Scientist: The target is a bacterial hydrogenase maturation protease, and the binder is a 63-residue minibinder.

Target: MKRTVVIGVGNEFRGDDGAGRMTARRLTETDLRGVDIFESSGEALSLMQCWADADRVILIDASSTGLPPGTVQRFDASQHPLPSRLFHTSTHAFSVAEAIEMARSLTALPPTVIVFGIEGANFDHGTGLTPEAEGGVSKALQHILTELS

Starting binder: MSKEEIEALRKAVAERLGPQILLRSPAQPDPDNPGRPVFIADDGKKYPISEFTAEVKKIADAL

Here is the predicted structure of the unmutated complex.
């Protein structure tokens, strides 16, 4: 059976940058098999420990691309880099995209790498998730459950 | 890389650059160049992201 790892990435103390972690937390409340679920700051070596020996990793992170807040995008980074500026970096400046490229150069990347970006509205310290980001978390959760089915 | 190899790499990075480079949000705004994020080693040496990546790869190649 294929092993899938899901990682919610972000800083929960910087507003909508907590969206990835919240999505992972809600996913843990489902009864999934063959899926390991982690939270991470996005630091590359920690991410590599989380996804070691996985067949597929699904990363969830906040994005800041100019789309309406709460928009969920899916990227396939298995064979090609992500644009690094798609993912918010103000509180963890080593972006998910750069972590993926470090892991690729070290032959430490799973063969399948999917990234869900949740567009944030507010990344201020201590604000919690905006309603738009909460909606994005709900949408991302549904996309991930479909990806896993 | 195996889980054991990744753990050895993390340990080697912490030994050579200091454990703080791994334990907090790794990159910070450079006070001298705020648009350029840097990793700061325990001795205060600044590593732009590409230099940190290259250093990690050198350490990994030496294991």

Where does it sit?

Colleague: Across two target helices and nearby loops. The binder's first helix covers target Leu45, Met48 and Gln49, with binder Arg10 forming a salt bridge to target Glu43. Its third helix lies against target Phe94, Glu98, Met102 and Leu106. All structures and outcomes here are computed rather than measured, with binding changes reflecting how a model rates each predicted interface.

Scientist: Each step edits the binder and is compared with the baseline, the best design so far. What about glutamate 7 to proline with isoleucine 49 to methionine?

Colleague: The predicted effect is negative. Binder Glu7 only grazes target Gln49, while binder Ile49 rests against target Phe94 and Glu98. The variant cannot be placed reliably. Proline lacks a backbone amide hydrogen and may disturb the first helix, though either edit could be responsible.

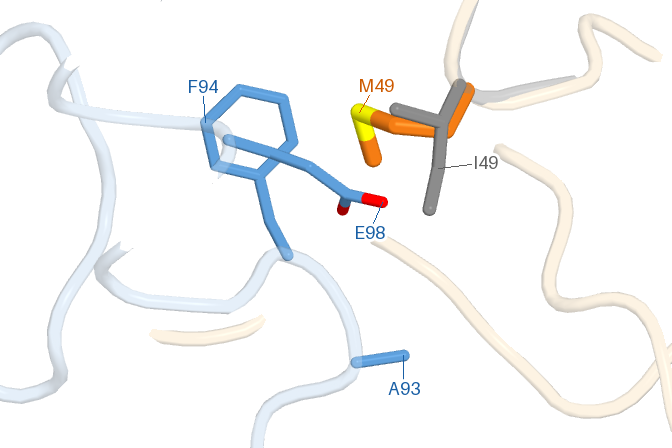
Isoleucine 49 to methionine, overlaid on the earlier pose near target Ala93, Phe94 and Glu98, with the old side chain gray, the new orange and target residues blue. These views use one predicted model apiece and draw its polar contacts as dashes; the text counts only contacts that most of the models share.

Scientist: And phenylalanine 39 to tryptophan with valine 56 to isoleucine?

Colleague: That is expected to be a weaker binder. Phe39, on the binder's first strand, meets target Phe94, and Val56, on its third helix, meets target Met102. Both replacements are bulkier and might crowd these contacts, but the variant's position is too uncertain to tell.

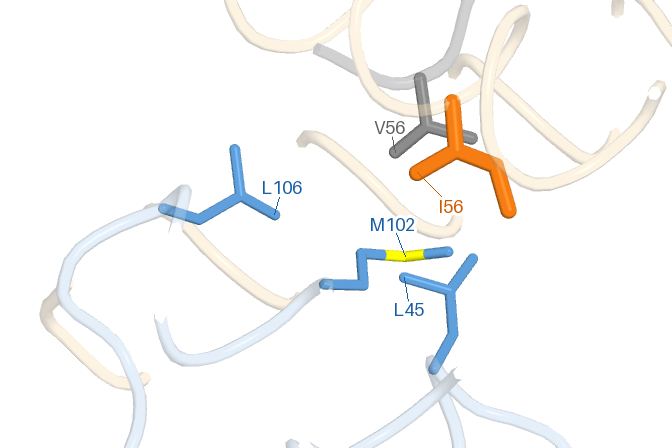
Valine 56 to isoleucine, with target Leu45, Met102 and Leu106.

Scientist: What happens with isoleucine 49 to arginine and phenylalanine 52 to tyrosine?

Colleague: The pair is predicted to be highly advantageous and becomes the baseline. Binder Arg49 forms a salt bridge with target Glu98 and a hydrogen bond to the backbone of target Ala93, neither possible for isoleucine. Binder Tyr52 keeps the contact with target Met102. Both positions leave target Phe94, and binder Leu9 loosens from target Leu45. The new polar bonds may explain the gain, but neither edit appears alone.

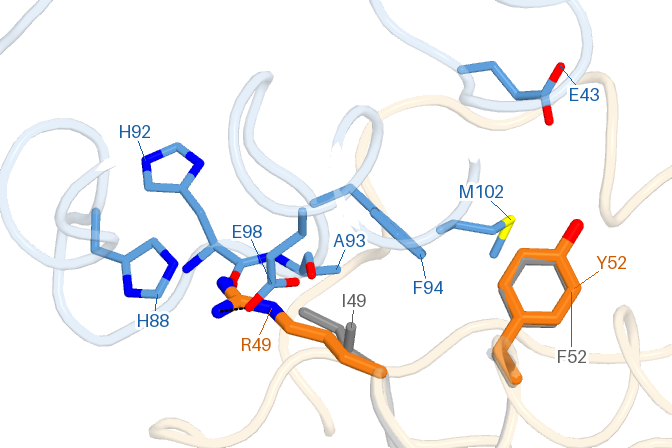
Isoleucine 49 to arginine and phenylalanine 52 to tyrosine, with target Ala93, Phe94, Glu98 and Met102.

Scientist: How about isoleucine 6 to leucine, leucine 9 to phenylalanine and phenylalanine 39 to tryptophan?

Colleague: Together they are predicted to be severely damaging. In the baseline, binder Ile6 lies against target Met48 and Gln49, Leu9 brushes target Leu45 and Leu106, and Phe39 meets target Phe94. No dependable arrangement emerges afterward. The side chains stay hydrophobic, so shape may be the problem.

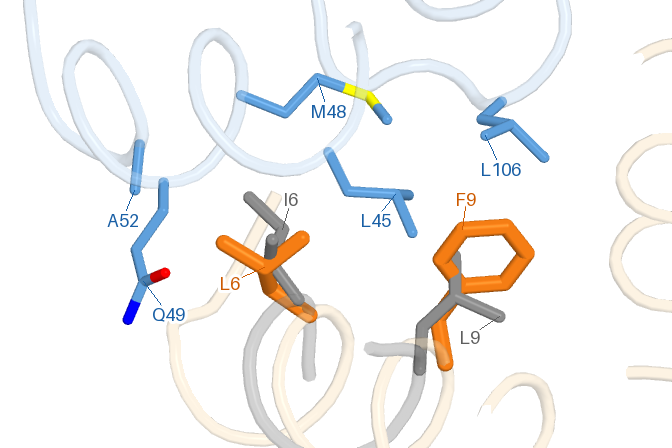
Isoleucine 6 to leucine and leucine 9 to phenylalanine, with target Leu45, Met48, Gln49 and Leu106.

Scientist: Then leucine 9 to alanine with arginine 49 to methionine?

Colleague: A much weaker binder is expected. Alanine shortens the side chain facing target Leu45, and methionine cannot reproduce arginine's bonds to target Glu98 and Ala93. Either loss could explain why the complex becomes uncertain.

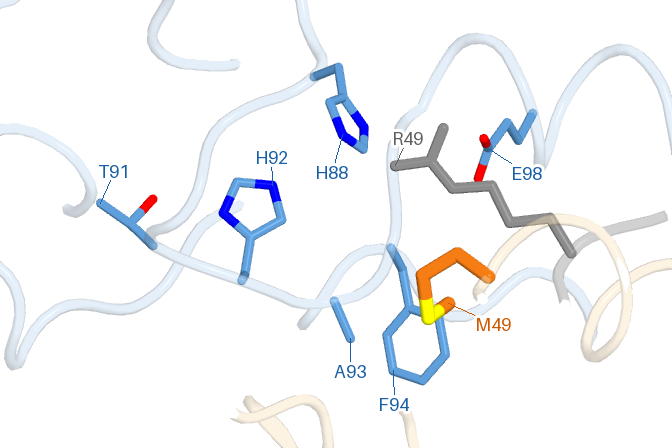
Arginine 49 to methionine, with target Ala93, Phe94 and Glu98.

Scientist: And leucine 9 to tyrosine with alanine 27 to glutamate?

Colleague: The predicted effect is strongly negative. Tyrosine puts a large ring where leucine skims target Leu45 and Leu106, and glutamate adds size and charge where binder loop residue Ala27 touches target Ala93. Either might fit poorly, and the model finds no convincing placement.

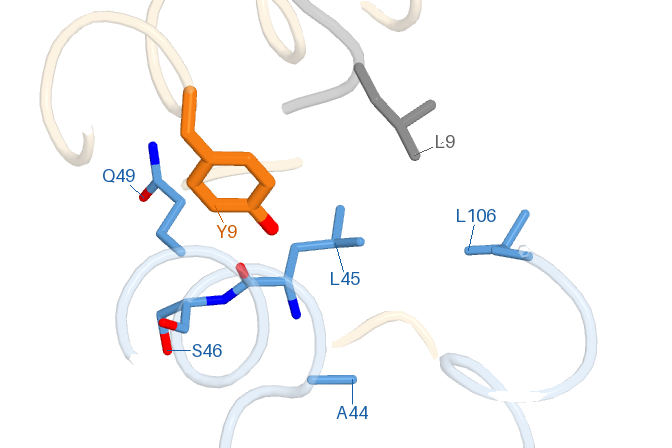
Leucine 9 to tyrosine, overlaid on the earlier pose near target Leu45 and Leu106.

Scientist: What about glycine 35 to serine, lysine 45 to arginine and threonine 53 to arginine?

Colleague: These are predicted to be beneficial, and all are carried forward. Binder Thr53 contacts target Met102, whereas Arg53 also reaches target Glu101. Its long stem and positive tip plausibly suit a methionine beside a glutamate, though the credit cannot be separated. Binder Ser35 newly grazes target Ser90, and binder position 45 makes no lasting contact either way. Binder Leu9 regains target Leu45, while binder Phe39 leaves target Phe94.

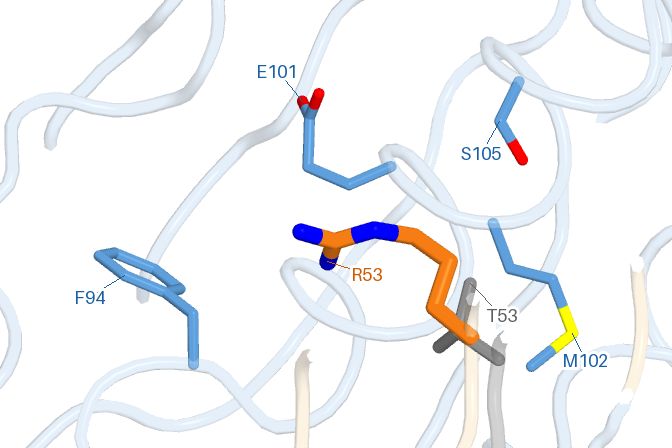
Threonine 53 to arginine, with target Glu101, Met102 and Ser105.

Scientist: How do glutamine 28 to glutamate and arginine 49 to glutamate fare?

Colleague: The variant is expected to be a stronger binder and takes over as the baseline. By now binder Arg49 merely lies against target Glu98, without the salt bridge, and Glu49 does likewise. Binder position 28 stays off the interface. These contacts don't explain the gain, especially with two acids adjacent. It may come from the binder's loop, where Ser25 now meets target Gly42 and Pro26 meets target His92.

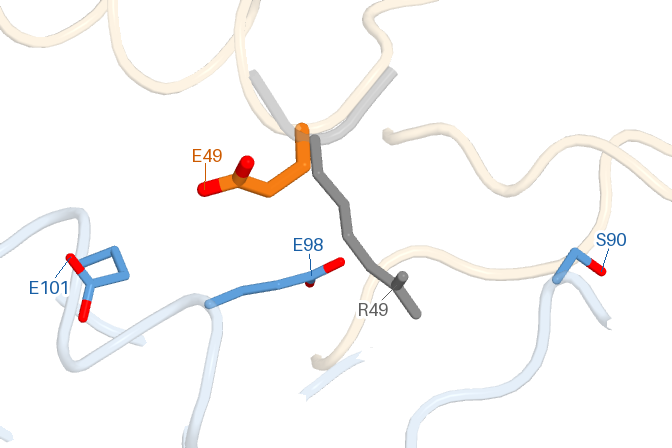
Arginine 49 to glutamate, with target Ser90, Glu98 and Glu101.

Scientist: Next, serine 25 to alanine, proline 34 to alanine and tyrosine 52 to isoleucine?

Colleague: That combination is predicted to be highly deleterious. Binder Ser25 hydrogen-bonds to the backbone of target Gly42, while Ala25, lacking the hydroxyl, only brushes target Ala93. Binder position 34 loses its backbone hydrogen bond to target Ser90, and position 52 trades target Met102 for Phe94. The binder shifts, and its Pro26 and Ala27 lose their contacts too, suggesting that the loop contacts depend on one another.

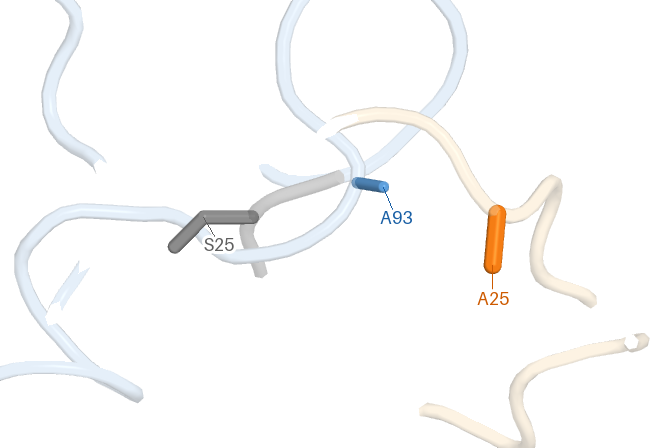
Serine 25 to alanine near target Ala93, with the old binder overlaid on the new pose.

Scientist: And lysine 3 to phenylalanine with serine 35 to histidine?

Colleague: Predicted binding is much weaker. Binder Phe3 keeps lysine's contact with target Ala52 and adds target Gln49. Binder His35 exchanges a light touch on target Ser90 for contact and a backbone hydrogen bond with target His88. But the binder moves, its Ser25 leaves target Gly42 and Glu43, and its Glu49 comes close to the like charge of target Glu98. Those costs apparently outweigh the local gains.

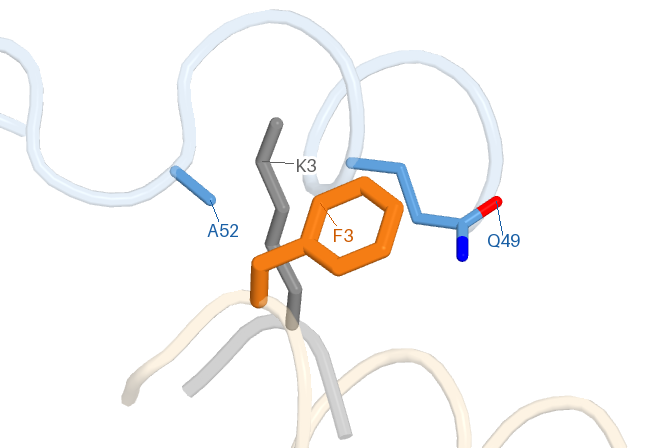
Lysine 3 to phenylalanine, with target Gln49 and Ala52.

Scientist: What of arginine 36 to isoleucine with valine 56 to alanine?

Colleague: The predicted effect is sharply negative, and no trustworthy complex results. Binder Arg36 has no persistent target contact, but Val56 covers target Met102. Alanine may leave a hydrophobic gap there, or isoleucine may alter the binder's loop.

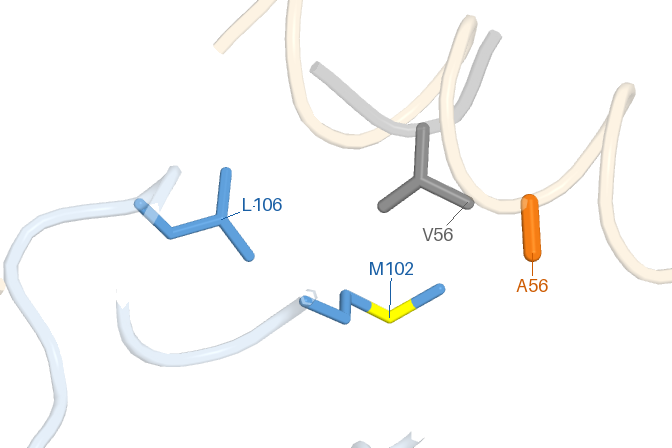
Valine 56 to alanine, with target Met102 and Leu106.

Scientist: And leucine 9 to glutamate with glutamate 49 to threonine?

Colleague: This pair is predicted to be very damaging. Binder Leu9 sits against target Leu45, a hydrophobic spot where burying a charge would probably be costly. Threonine also shortens the side chain lying against target Glu98. The placement becomes unreliable, so the new contacts are unknown.

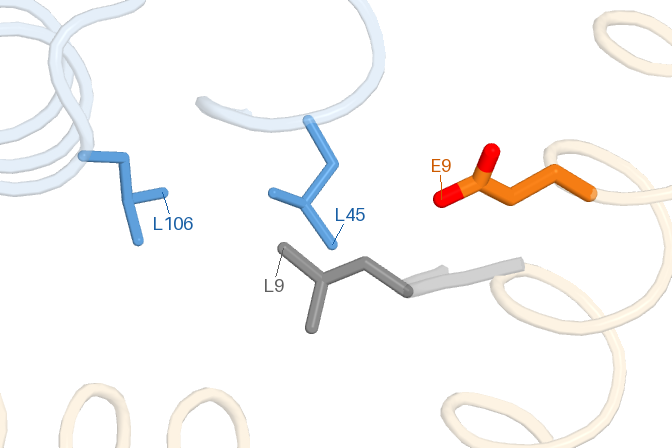
Leucine 9 to glutamate, overlaid on the earlier pose near target Leu45 and Leu106.

Scientist: How about isoleucine 6 to leucine with phenylalanine 39 to glutamine?

Colleague: It is expected to be a far weaker binder. Binder Leu6 keeps target Met48 but loses target Gln49, and binder position 39 moves from target Glu98 to Phe94. As the binder shifts, its Ser25 loses target Gly42 and its Glu49 nears the negative charge of target Glu98. Branching at position 6 or the ring at 39 may help hold the baseline's orientation.

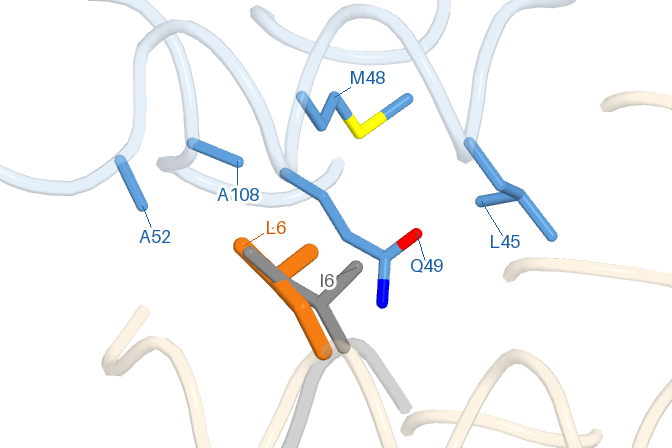
Isoleucine 6 to leucine, with target Leu45, Met48 and Gln49.

Scientist: Then arginine 24 to glutamine with arginine 53 to glutamine?

Colleague: The step is predicted to be strongly deleterious, leaving the binder's position unresolved. Binder Arg24 grazes target Glu43, and Arg53 stretches across target Glu101, Met102 and Ser105. Both edits remove a positive charge beside an acid, which could weaken the attraction.

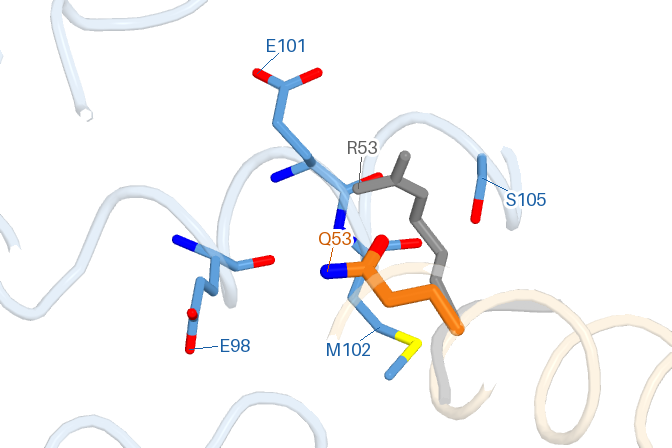
Arginine 53 to glutamine, overlaid on the earlier pose near target Glu101, Met102 and Ser105.

Scientist: And leucine 9 to alanine with serine 25 to lysine?

Colleague: A large negative effect is predicted. Alanine offers target Leu45 less hydrophobic surface, and lysine replaces the small serine nestled against target Gly42 and Glu43. A favorable charge beside that glutamate seems insufficient, since no credible complex appears.

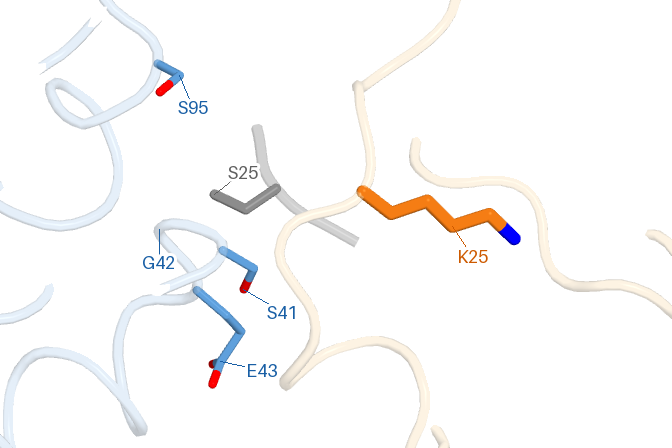
Serine 25 to lysine, overlaid on the earlier pose near target Gly42 and Glu43.

Scientist: What about glutamate 49 to isoleucine with arginine 53 to valine?

Colleague: These are predicted to be severely damaging. The baseline's long, charged side chains lie against target Glu98 and across Glu101, Met102 and Ser105. Branched hydrocarbons may suit that largely polar surface poorly, though the variant is too uncertainly placed to show it.

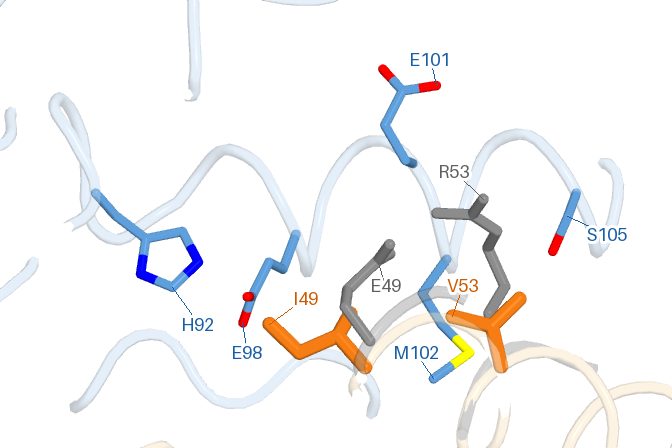
Arginine 53 to valine and glutamate 49 to isoleucine, overlaid on the earlier pose near target Glu98, Glu101 and Met102.

Scientist: And proline 37 to alanine with arginine 53 to histidine?

Colleague: A weaker binder is expected. Binder Pro37 rests against target Ser90 and His92, whereas alanine just skims Ser90. Binder His53 keeps target Glu101 and Met102 and hydrogen-bonds to Glu98, but loses Ser105. Binder Ala27 also loses its backbone bond to target Glu98. The new bond, and another from binder Glu49 to target His92, apparently do not compensate.

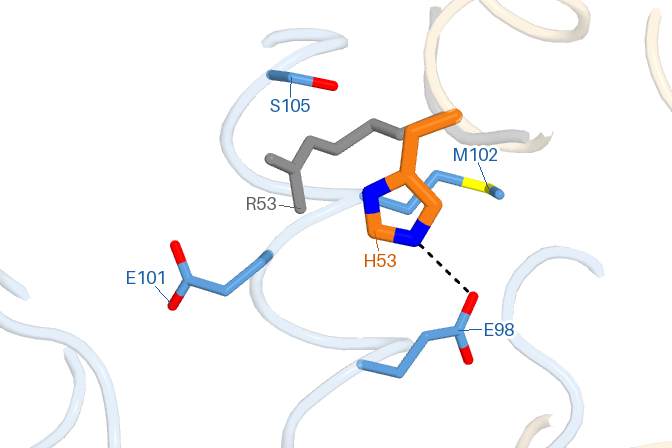
Arginine 53 to histidine, with target Glu98, Glu101, Met102 and Ser105.

Scientist: How do arginine 10 to asparagine and serine 25 to threonine fare?

Colleague: The predicted effect is heavily negative, with no well-defined complex. Binder Arg10 lies along target Leu45, which the shorter asparagine may not cover. Threonine keeps a hydroxyl, but its extra methyl group might interfere beside target Gly42.

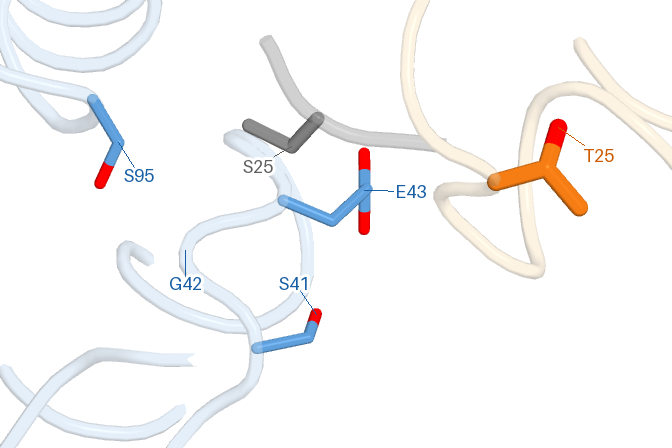
Serine 25 to threonine, overlaid on the earlier pose near target Gly42 and Glu43.

Scientist: And serine 25 to glutamine with proline 26 to lysine?

Colleague: The pair is predicted to be neutral, and the baseline stays. Binder Gln25 touches target Ser41 and Gly42 without serine's hydrogen bond. Binder Lys26 gives up proline's contacts with target His92 and Ser95 and only brushes Glu98, which binder Phe39 leaves. The contacts don't explain the tolerance, but the serine's bond seems dispensable in this combination.

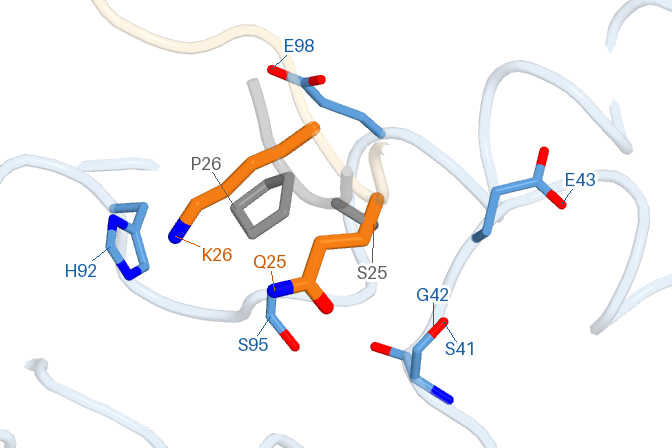
Serine 25 to glutamine and proline 26 to lysine, with target Ser41, Gly42, His92, Ser95 and Glu98.

Scientist: Which design is best overall?

Colleague: The one carrying Glu28, Ser35, Arg45, Glu49, Tyr52 and Arg53. It is predicted to bind far better than the start, with a confidently modelled interface.

Final binder: MSKEEIEALRKAVAERLGPQILLRSPAEPDPDNPSRPVFIADDGRKYPESEYRAEVKKIADAL

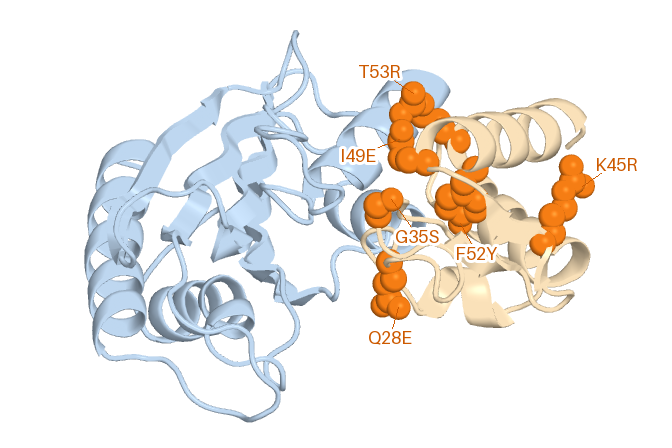
The final complex, with the target pale blue, the binder pale orange and side chains differing from the start as orange spheres.

Scientist: What does this target want from a binder?

Colleague: Edits always come in groups, so single-position advice is inference. The predictions favor medium-sized hydrophobic side chains, binder Ile6, Leu9 and Val13, with the stem of Arg10, over target Leu45 and Met48. They favor binder Tyr52 and Val56 against target Met102, and a long, positive Arg53 spanning target Glu101 to Ser105. At binder position 49, beside target Glu98, long side chains of either charge appear in improved designs, while methionine, threonine and a return to isoleucine accompany losses.

In the loops, the predictions favor serine, or possibly glutamine, at binder position 25 against target Gly42, and prolines at binder 34 and 37 by target Ser90 and His92. They disfavor shrinking, enlarging or charging binder Leu9, resizing Val56, shortening Arg53, and gaining local contacts at the price of shifting the whole binder.